# Side chains at an antibody interface with a Hyphomicrobium repeat protein

The target, a bacterial repeat domain-containing protein from Hyphomicrobium: MMTPSKYFVGGAITLTAQFTGSDGNLADPTTVVLKLKAPHGKLLTYTYGTDANVSKASTGNYEAIVTPDCAGRWFTRWEGTDALGNVLPIEDFIAVQRSRFLHGPDCYWDYL

The starting antibody Fv, with VH and VL each numbered sequentially: VH: EVQLLESGGGLVQPGGSLRLSCAASGFIENILYMMWVRQAPGKGLEWVSGINVGEGKIVYADSVKGRFTISRDNSKNTLYLQMNSLRAEDTAVYYCAYIYQIPGSNKSSIIWGQGTMVTVSS VL: DIQMTQSPSTLSASVGDRVTITCRASQSIGIWLAWYQQKPGKAPKLLIYKASTLQSGVPSRFSGSGSGTEFTLTISSLQPDDFATYYCQQNWGPPTFGQGTKVEIK

A model of the two together, with the target as the first chain:
């Protein structure tokens, strides 16, 4: 699988997270959630076990496929909640560019 | 059910000013966009101005740019429209509308006010 | 500005009729097209967004289709509550509305 150097509107993006227990070994949280914050502020939430675009590749290793529909900086946050209720966050961002072939609006107008 | 209510409309002479307000009757979580849309009597809808709540970016329709100022009060989720140098063609019912994210959902919804009438006449 | 042209401007129909309203954009707007219903003295009501997605609570007799520059709102079997004016609106850029289509009782 190629790892693209740039992300474009309409392109499928694979996001990954790795969770470990207190002993440092790979471990599955009780719940796993991915949150995306679009440039215009819309919050998208995807839950492992509920949303088909989120999957477990192996113990402690999770993947999600997302397709941003507008350009800009998208913030990402994975949350793993353990059996004690502790939230284990992993935050990052991706820069999504306009496509020369696929047309989408400025995120400013794409809030419906 | 939350409702929006516009106020501040009325009769004003050309060149005058009015300030419109839009208030929500209750709490609305995660408002994404706030806008004003007007409708002249017997005519269609015309977007006037909007604010992206997250970035605070403001855009105006060309017909009102330089004369109208949109603003909001974050603490009250109240939207304002300051209208200066009013013209007869600004005569319309003015609606506010808020676009918000449905709690617990990836989807958005829109809520409209009832409208307030602005009449610009000698 | 992206100009939106609706056709027809006025439509006379009877309860039970299939009603079709068209909207044409002056440039490609992809699927970023909404349809609104408005009754006299009331605010607009969102029916459809992103060309074909039905808003929650809107009866299934309403449907939308199209992409690019040509769009259609269809009411499969007109009901008494559907006599109103319908507007298309693009949200590819600064919103612009069609001039409206008034659906009247025949």
């Amino acid at each position: 699988m190629m790892t693209p150097s740039k992300y474009f509107v309409g392109g499928a993006i694979t996001l990954t997270a790795q969770f470990t227990g207190s002993d440092g070994n790979l471990a599955d949280p009780t719940t796993v959630v991915l949150k995306l914050k679009a440039p215009h502020g819309k919050l998208l939430t995807y839950t492992y076990g509920t949303d088909a675009n989120v999957s477990k590749a192996s113990t402690g290793n999770y993947e999600a496929i997302v397709t941003p529909d507008c350009a800009g900086r998208w913030f990402t946050r994975w949350e793993g909640t353990d059996a004690l209720g502790n939230v284990l966050p992993i935050e990052d961002f991706i820069a999504v560019q306009r496509s020369r072939f696929l047309h989408g609006p400025d995120c400013y107008w794409d809030y419906l | 059910e939350v409702q929006l209510l516009e106020s501040g409309g009325g009769l004003v002479q050309p060149g005058g000013s009015l300030r419109l307000s839009c208030a929500a009757s209750g709490f609305i979580e995660n408002i994404l966009y706030m806008m004003w849309v007007r409708q002249a009597p017997g005519k269609g809808l015309e977007w006037v101005s909007g604010i992206n709540v997250g970035e605070g970016k403001i855009v105006y329709a060309d017909s009102v740019k330089g004369r109208f100022t949109i603003s909001r009060d974050n603490s009250k989720n109240t939207l304002y429209l300051q209208m200066n140098s009013l013209r007869a063609e600004d005569t319309a019912v003015y609606y506010c509308a808020y676009i918000y994210q449905i709690p617990g959902s990836n989807k958005s919804s829109i809520i409209w006010g009832q409208g307030t009438m602005v009449t610009v006449s000698s | 500005d992206i100009q939106m042209t609706q056709s027809p401007s006025t439509l006379s129909a009877s309860v039970g009729d299939r009603v079709t309203i068209t909207c044409r954009a002056s440039q490609s707007i992809g699927i970023w097209l909404a349809w609104y219903q408005q009754k006299p003295g009331k605010a607009p009501k969102l029916l459809i967004y992103k060309a074909s997605t039905l808003q929650s609570g809107v009866p299934s007799r309403f449907s939308g289709s199209g992409s690019g520059t040509e769009f259609t709102l269809t009411i499969s079997s007109l009901q008494p509550d559907d006599f109103a004016t319908y507007y298309c609106q693009q949200n590819w850029g600064p919103p612009t509305f069609g001039q409206g289509t008034k659906v009247e009782i025949k």

The site combined the target's tail, Pro105 to Leu112, with a strand around Lys42. Residues labelled VH or VL belong to the antibody, and all others to the target. No candidate was made or assayed; every structure and binding outcome was computed.

## The Lys42 strand and the tail

Candidate 1 changed VH glutamine 101 to arginine and VL proline 95 to threonine. Predicted binding strength shrank sharply, and no reliable pose emerged. VH Gln101, in CDR-H3, had hydrogen-bonded to the Leu43 backbone, while VL Pro95 had rested against Trp109. Arginine near Lys42 may have been repelled, but neither mutation was tested alone.

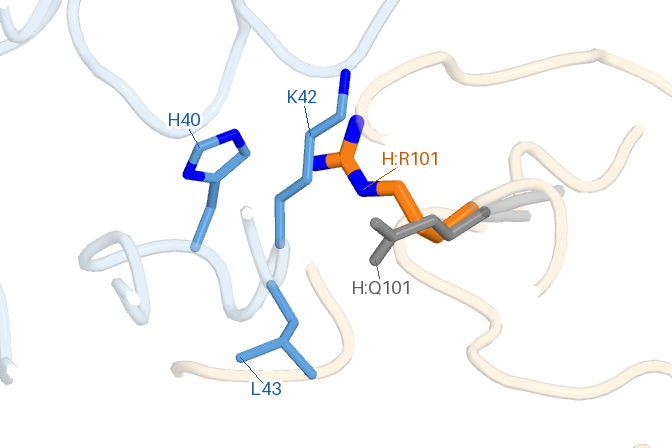
VH glutamine 101 to arginine, overlaid on the current lead's pose near His40, Lys42 and Leu43, with the old side chain gray, the new orange and the target blue. Here and below, any dashes link polar atoms that lie close in one sampled model; only those that persist from model to model count as bonds in the text.

Candidate 2 combined VH tyrosine 33 to glutamate, VH valine 59 to tyrosine, VL lysine 50 to serine and VL proline 95 to isoleucine. The model left it far less able to bind, with no dependable placement. The original residues had lined Tyr108, Trp109 and Tyr111 or, for VL Lys50, formed salt bridges with Asp69 and Asp110. Disturbing both kinds of contact was plausibly too much.

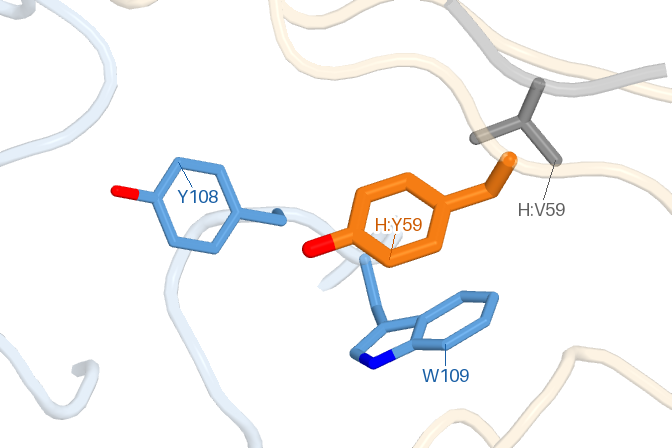
VH valine 59 to tyrosine beside Tyr108 and Trp109.

With VL asparagine 91 to serine and VL proline 95 to leucine in CDR-L3, candidate 3's predicted binding stayed level. VL Ser91 hydrogen-bonded to Asp110 instead of the Trp109 backbone, and VL Leu95 preserved nonpolar contact with Trp109. Asp110 lost its bonds to VL Trp32 and VL Lys50, so the new bond may merely have compensated.

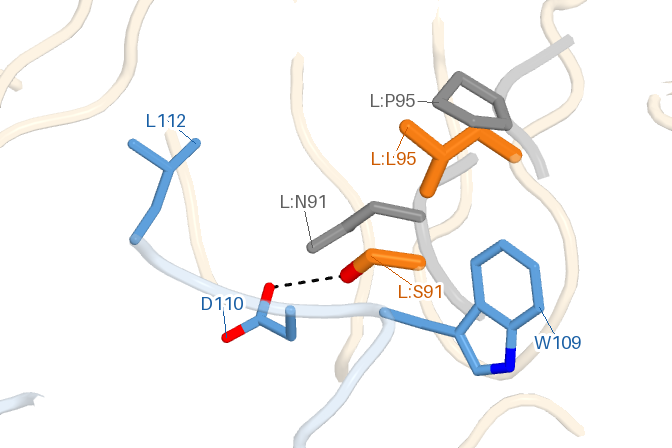
VL asparagine 91 to serine and proline 95 to leucine near Trp109, Asp110 and Leu112.

Candidate 4 carried VH tyrosine 33 to arginine, VH isoleucine 51 to threonine, VH asparagine 106 to aspartate and VL tryptophan 32 to tyrosine. These were expected to leave binding about as it was. VH Arg33 bonded to the Tyr108 backbone and lay against Trp109 and Tyr111, its long chain apparently substituting for the ring. VH position 51 hardly participated, VH Asp106 held Lys42 but released Leu44 and Thr45, and VL Tyr32 touched Asp110 without hydrogen-bonding to it.

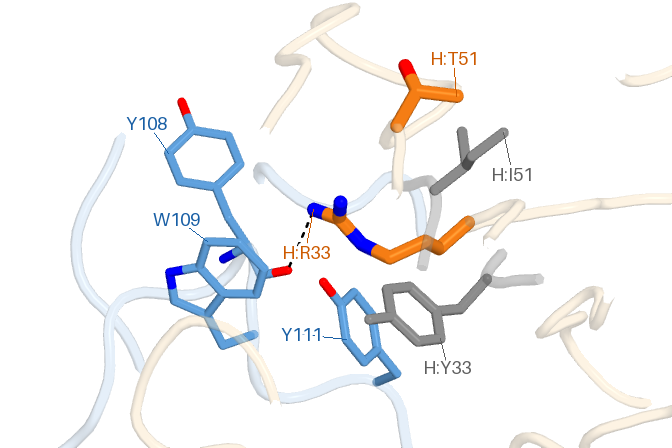
VH tyrosine 33 to arginine and isoleucine 51 to threonine near Tyr108, Trp109 and Tyr111.

Candidate 5 introduced VH isoleucine 99 to glutamate, VH asparagine 106 to aspartate, VH serine 108 to tyrosine and VL glycine 93 to isoleucine. Its modelled binding trailed far behind the current lead's, and its pose was uncertain. VH Ile99 had contacted Tyr111 and Leu112, and little VH Ser108 had linked Lys42 to the Tyr111 backbone. Burying a charge or crowding that link could explain the loss.

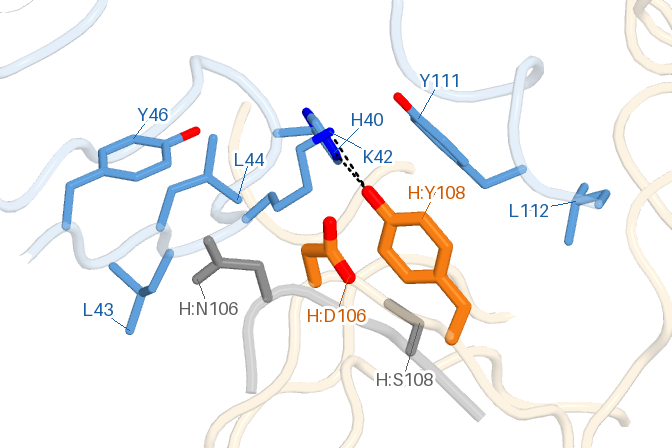
VH asparagine 106 to aspartate and serine 108 to tyrosine among Lys42, Leu44, Tyr111 and Leu112.

Candidate 6 changed VH valine 59 to isoleucine, VL tyrosine 49 to methionine and VL tryptophan 92 to isoleucine. Predicted engagement persisted essentially unchanged. VH Ile59 still met Tyr108 and Trp109, VL Met49 still met Leu112, and VL Ile92 kept Gly104 and Pro105 while losing His103. Nonpolar replacements seemed adequate, and the starting design remained the current lead.

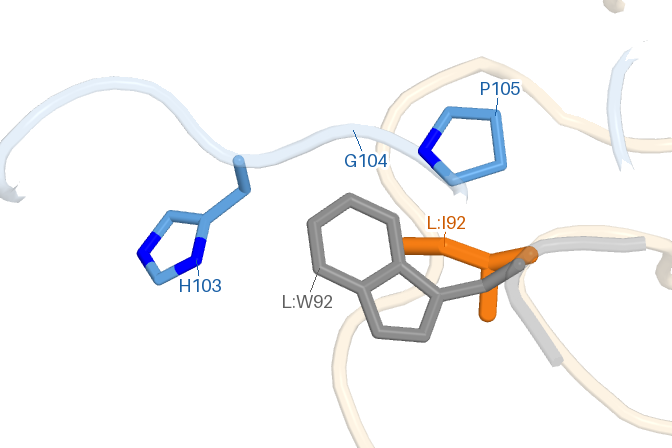
VL tryptophan 92 to isoleucine beside His103, Gly104 and Pro105.

## The CDR-H2 and CDR-H3 loops

For candidate 7, with VH glycine 54 to aspartate, VL glycine 93 to aspartate and VL proline 94 to threonine, predicted binding strength grew. It became the current lead. VH Gly54 in CDR-H2 had made no lasting contact, whereas the aspartate formed a salt bridge with Lys37 and touched Gly41. Both VL positions kept their previous relationship with Trp109, making the charge pair the likeliest, though unisolated, cause.

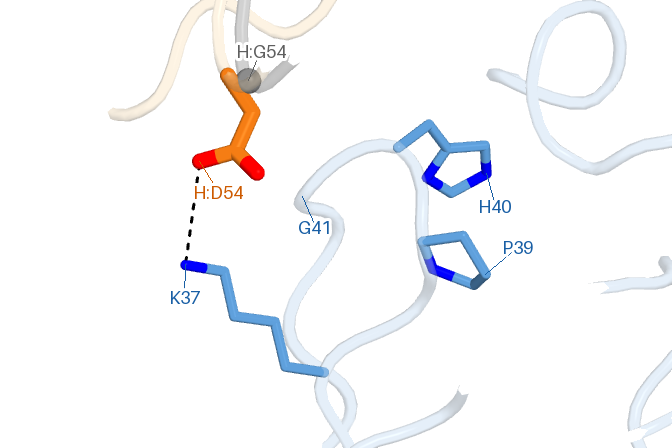
VH glycine 54 to aspartate near Lys37, Pro39, His40 and Gly41.

Candidate 8 added VH isoleucine 99 to glutamate, VH lysine 107 to arginine, VL glycine 30 to proline and VL lysine 50 to glycine. It was predicted to be much less able to bind, and could not be placed reliably. VH Lys107 and VL Gly30 had been peripheral. Suspicion fell on putting a charge against Tyr111 and removing VL Lys50's salt bridges, echoing candidates 5 and 2.

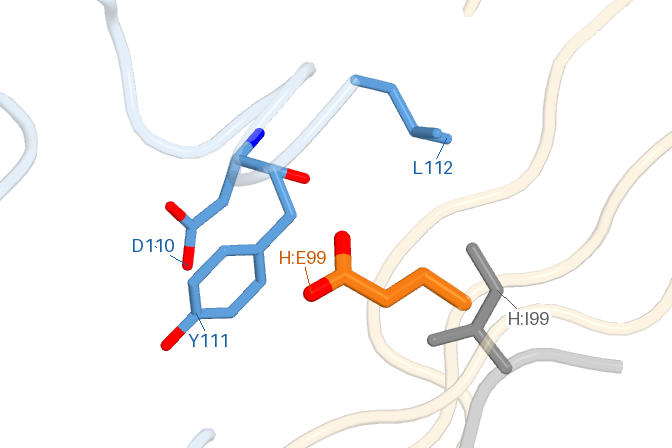
VH isoleucine 99 to glutamate near Asp110, Tyr111 and Leu112.

## The Pro105 loop and the rim near Gly41

With VH glutamine 101 to aspartate, VH serine 109 to glycine, VL tryptophan 32 to arginine and VL tryptophan 92 to tyrosine, candidate 9's computed binding fell. VH Asp101 paired with Lys42 and VL Arg32 with Asp110, while VH position 109 stayed uninvolved. However, VL Lys50 lost Asp110, and VL Tyr92 retained only Pro105 of the loop surface that tryptophan had covered. The new salt bridges apparently did not repay those losses.

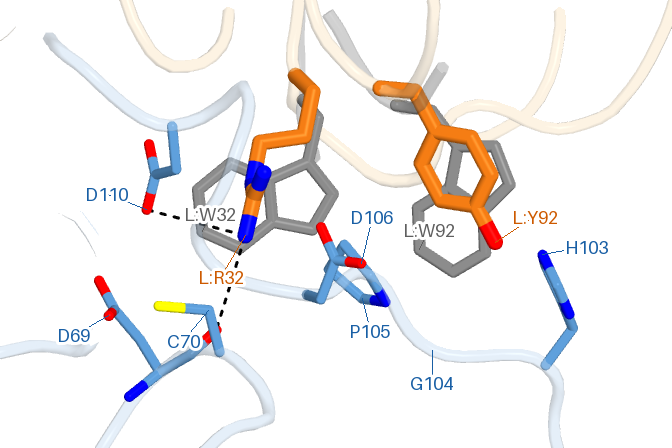
VL tryptophan 32 to arginine and tryptophan 92 to tyrosine near Asp69, Pro105 and Asp110.

Candidate 10 combined VH aspartate 54 to phenylalanine, VL tryptophan 32 to tyrosine and VL threonine 94 to proline. These were expected to weaken binding. VH Phe54 spread across Lys37 and Pro39 to Gly41 but could not form the salt bridge. VL Tyr32 bonded to the Asp69 backbone and VL Pro94 still met Trp109, so the missing charge pair was the probable cost.

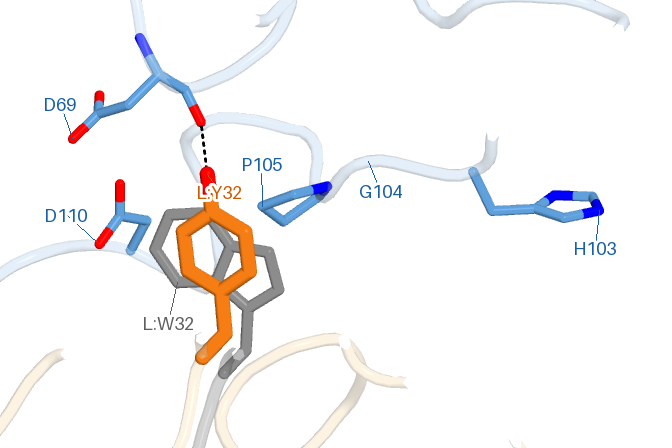
VL tryptophan 32 to tyrosine near Asp69, Pro105 and Asp110.

Candidate 11 changed VH leucine 32 to isoleucine and VL glycine 30 to serine. Its predicted binding trailed the current lead's. In CDR-H1, VH Leu32 had touched Lys42 and Tyr111, but isoleucine reached only Lys42, and other VH hydrogen bonds to Tyr108 and Tyr111 disappeared. VL Ser30 just grazed His103. Branching closer to the backbone perhaps unsettled the fit around Tyr111.

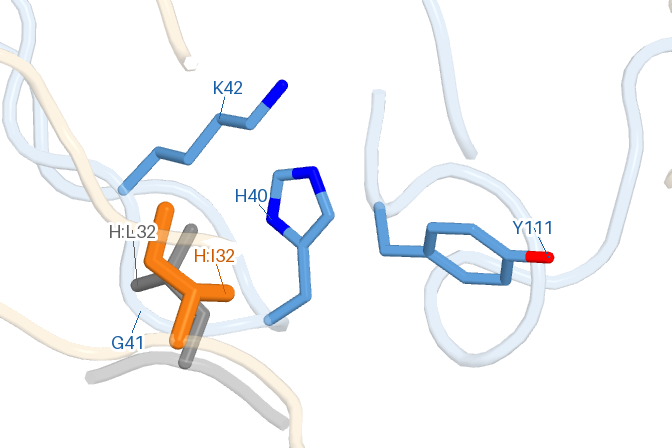
VH leucine 32 to isoleucine near Gly41, Lys42 and Tyr111.

Candidate 12 made its mutations in VL: tryptophan 32 to tyrosine, tryptophan 92 to asparagine, aspartate 93 to glycine and threonine 94 to proline. Modelled engagement intensified, making it the current lead. VL Tyr32 gained the Asp69 backbone bond, and VH Asn52 gained one to His40's backbone. Yet VL Asn92 only skimmed the loop that tryptophan had covered, so the contacts did not fully explain the gain. VL positions 93 and 94 had returned to their starting residues, showing that candidate 7's versions were dispensable here.

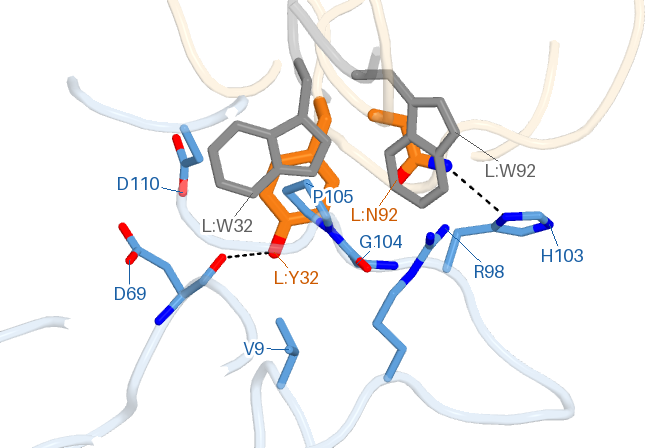
VL tryptophan 32 to tyrosine and tryptophan 92 to asparagine near Asp69, Arg98 and Pro105.

For candidate 13, with VL glycine 30 to tryptophan and VL tyrosine 32 to aspartate in CDR-L1, predicted binding strength grew. It became the current lead. Where glycine had contributed no stable contact, the broad indole ring covered Val9, Gly10, Asp69, Leu102, Gly104 and Pro105. VL Asn92 also bonded to Arg98. VL Asp32 kept Pro105 but lost the Asp69 bond and sat near the like-charged Asp110. The added packing probably outweighed that repulsion, though the mutations were not separated.

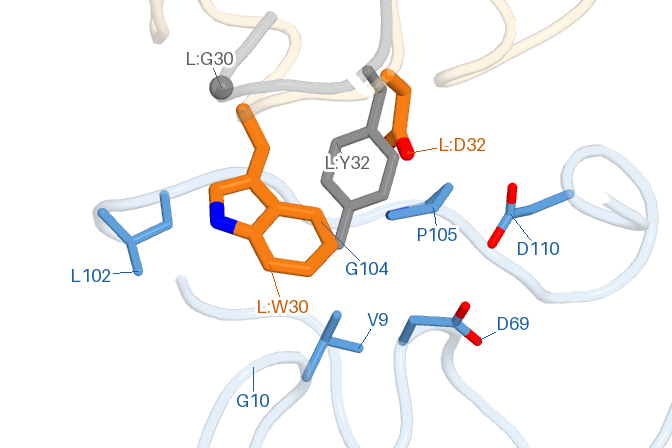
VL glycine 30 to tryptophan and tyrosine 32 to aspartate near Val9, Leu102, Pro105 and Asp110.

## The VH surface around Tyr108 and Tyr111

Candidate 14 introduced VH leucine 32 to tyrosine, VH serine 108 to isoleucine and VL glycine 93 to asparagine. It was judged far less able to bind in the model, which found no convincing pose. VL Gly93 had only brushed Trp109, but both VH residues had spanned Lys42 and Tyr111. Larger side chains may have crowded that junction, and isoleucine lacked serine's hydrogen-bonding hydroxyl.

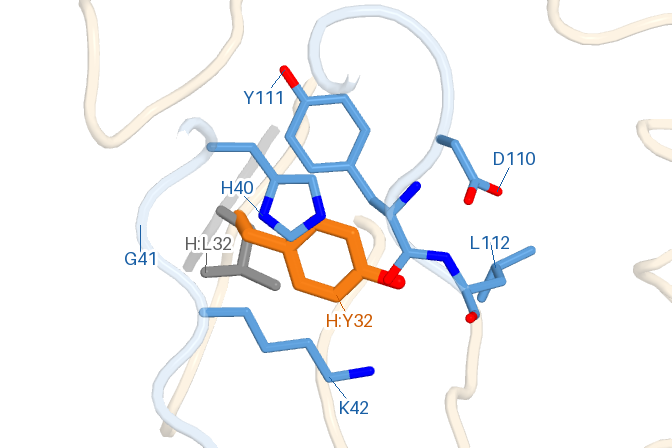
VH leucine 32 to tyrosine, overlaid on the current lead's pose near Lys42 and Tyr111.

With VH tyrosine 33 to valine and VH glutamate 55 to lysine, candidate 15's predicted binding fell steeply. VH Val33 kept Tyr111 but lost Tyr108, which VH Lys55 now touched instead of lying near Pro39. Hydrogen bonds from VH Gly50 and VH Asn52 vanished too. Valine was plausibly too short for a space that tyrosine or arginine could fill.

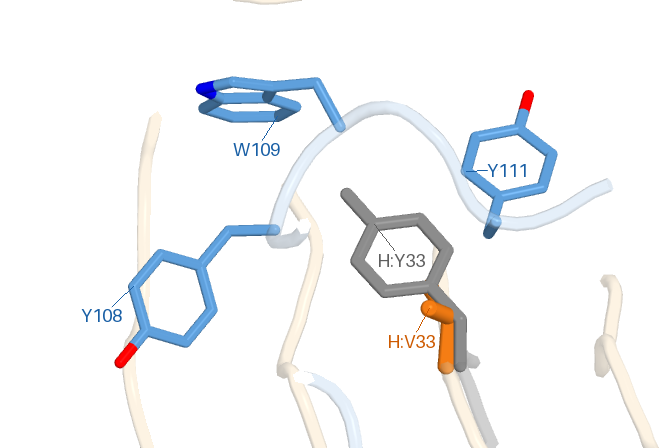
VH tyrosine 33 to valine beside Tyr108, Trp109 and Tyr111.

## What the predictions favored

Candidate 13 was the overall best, predicted to bind far better than the start, with a confidently modelled interface. It retained VH Asp54 and VL Trp30, Asp32 and Asn92.

Its sequence: VH: EVQLLESGGGLVQPGGSLRLSCAASGFIENILYMMWVRQAPGKGLEWVSGINVDEGKIVYADSVKGRFTISRDNSKNTLYLQMNSLRAEDTAVYYCAYIYQIPGSNKSSIIWGQGTMVTVSS VL: DIQMTQSPSTLSASVGDRVTITCRASQSIWIDLAWYQQKPGKAPKLLIYKASTLQSGVPSRFSGSGSGTEFTLTISSLQPDDFATYYCQQNNGPPTFGQGTKVEIK

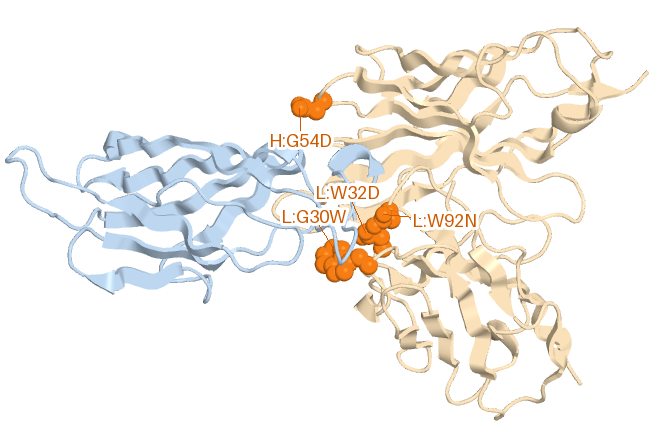
The whole final complex, with the target pale blue, the antibody pale orange and side chains differing from the start as orange spheres.

The predictions favored enclosing Tyr108, Trp109 and Tyr111 with a long or aromatic side chain at VH 33, leucine at VH 32, and nonpolar residues at VH 47, 59 and 99 and VL 95. They favored a small hydroxyl at VH 108, an acid at VH 54 facing Lys37, and lysine at VL 50 facing Asp69 and Asp110. Beside the Pro105 loop, the preferred combination was a large ring at VL 30 with smaller polar residues at VL 32 and 92.

The changes to avoid, inferred from mutations tested in groups, were charge at VH 99, bulk at VH 108, shortening VH 33, replacing VH Gln101 with a charged residue, and removing the salt bridges of VH Asp54 or VL Lys50.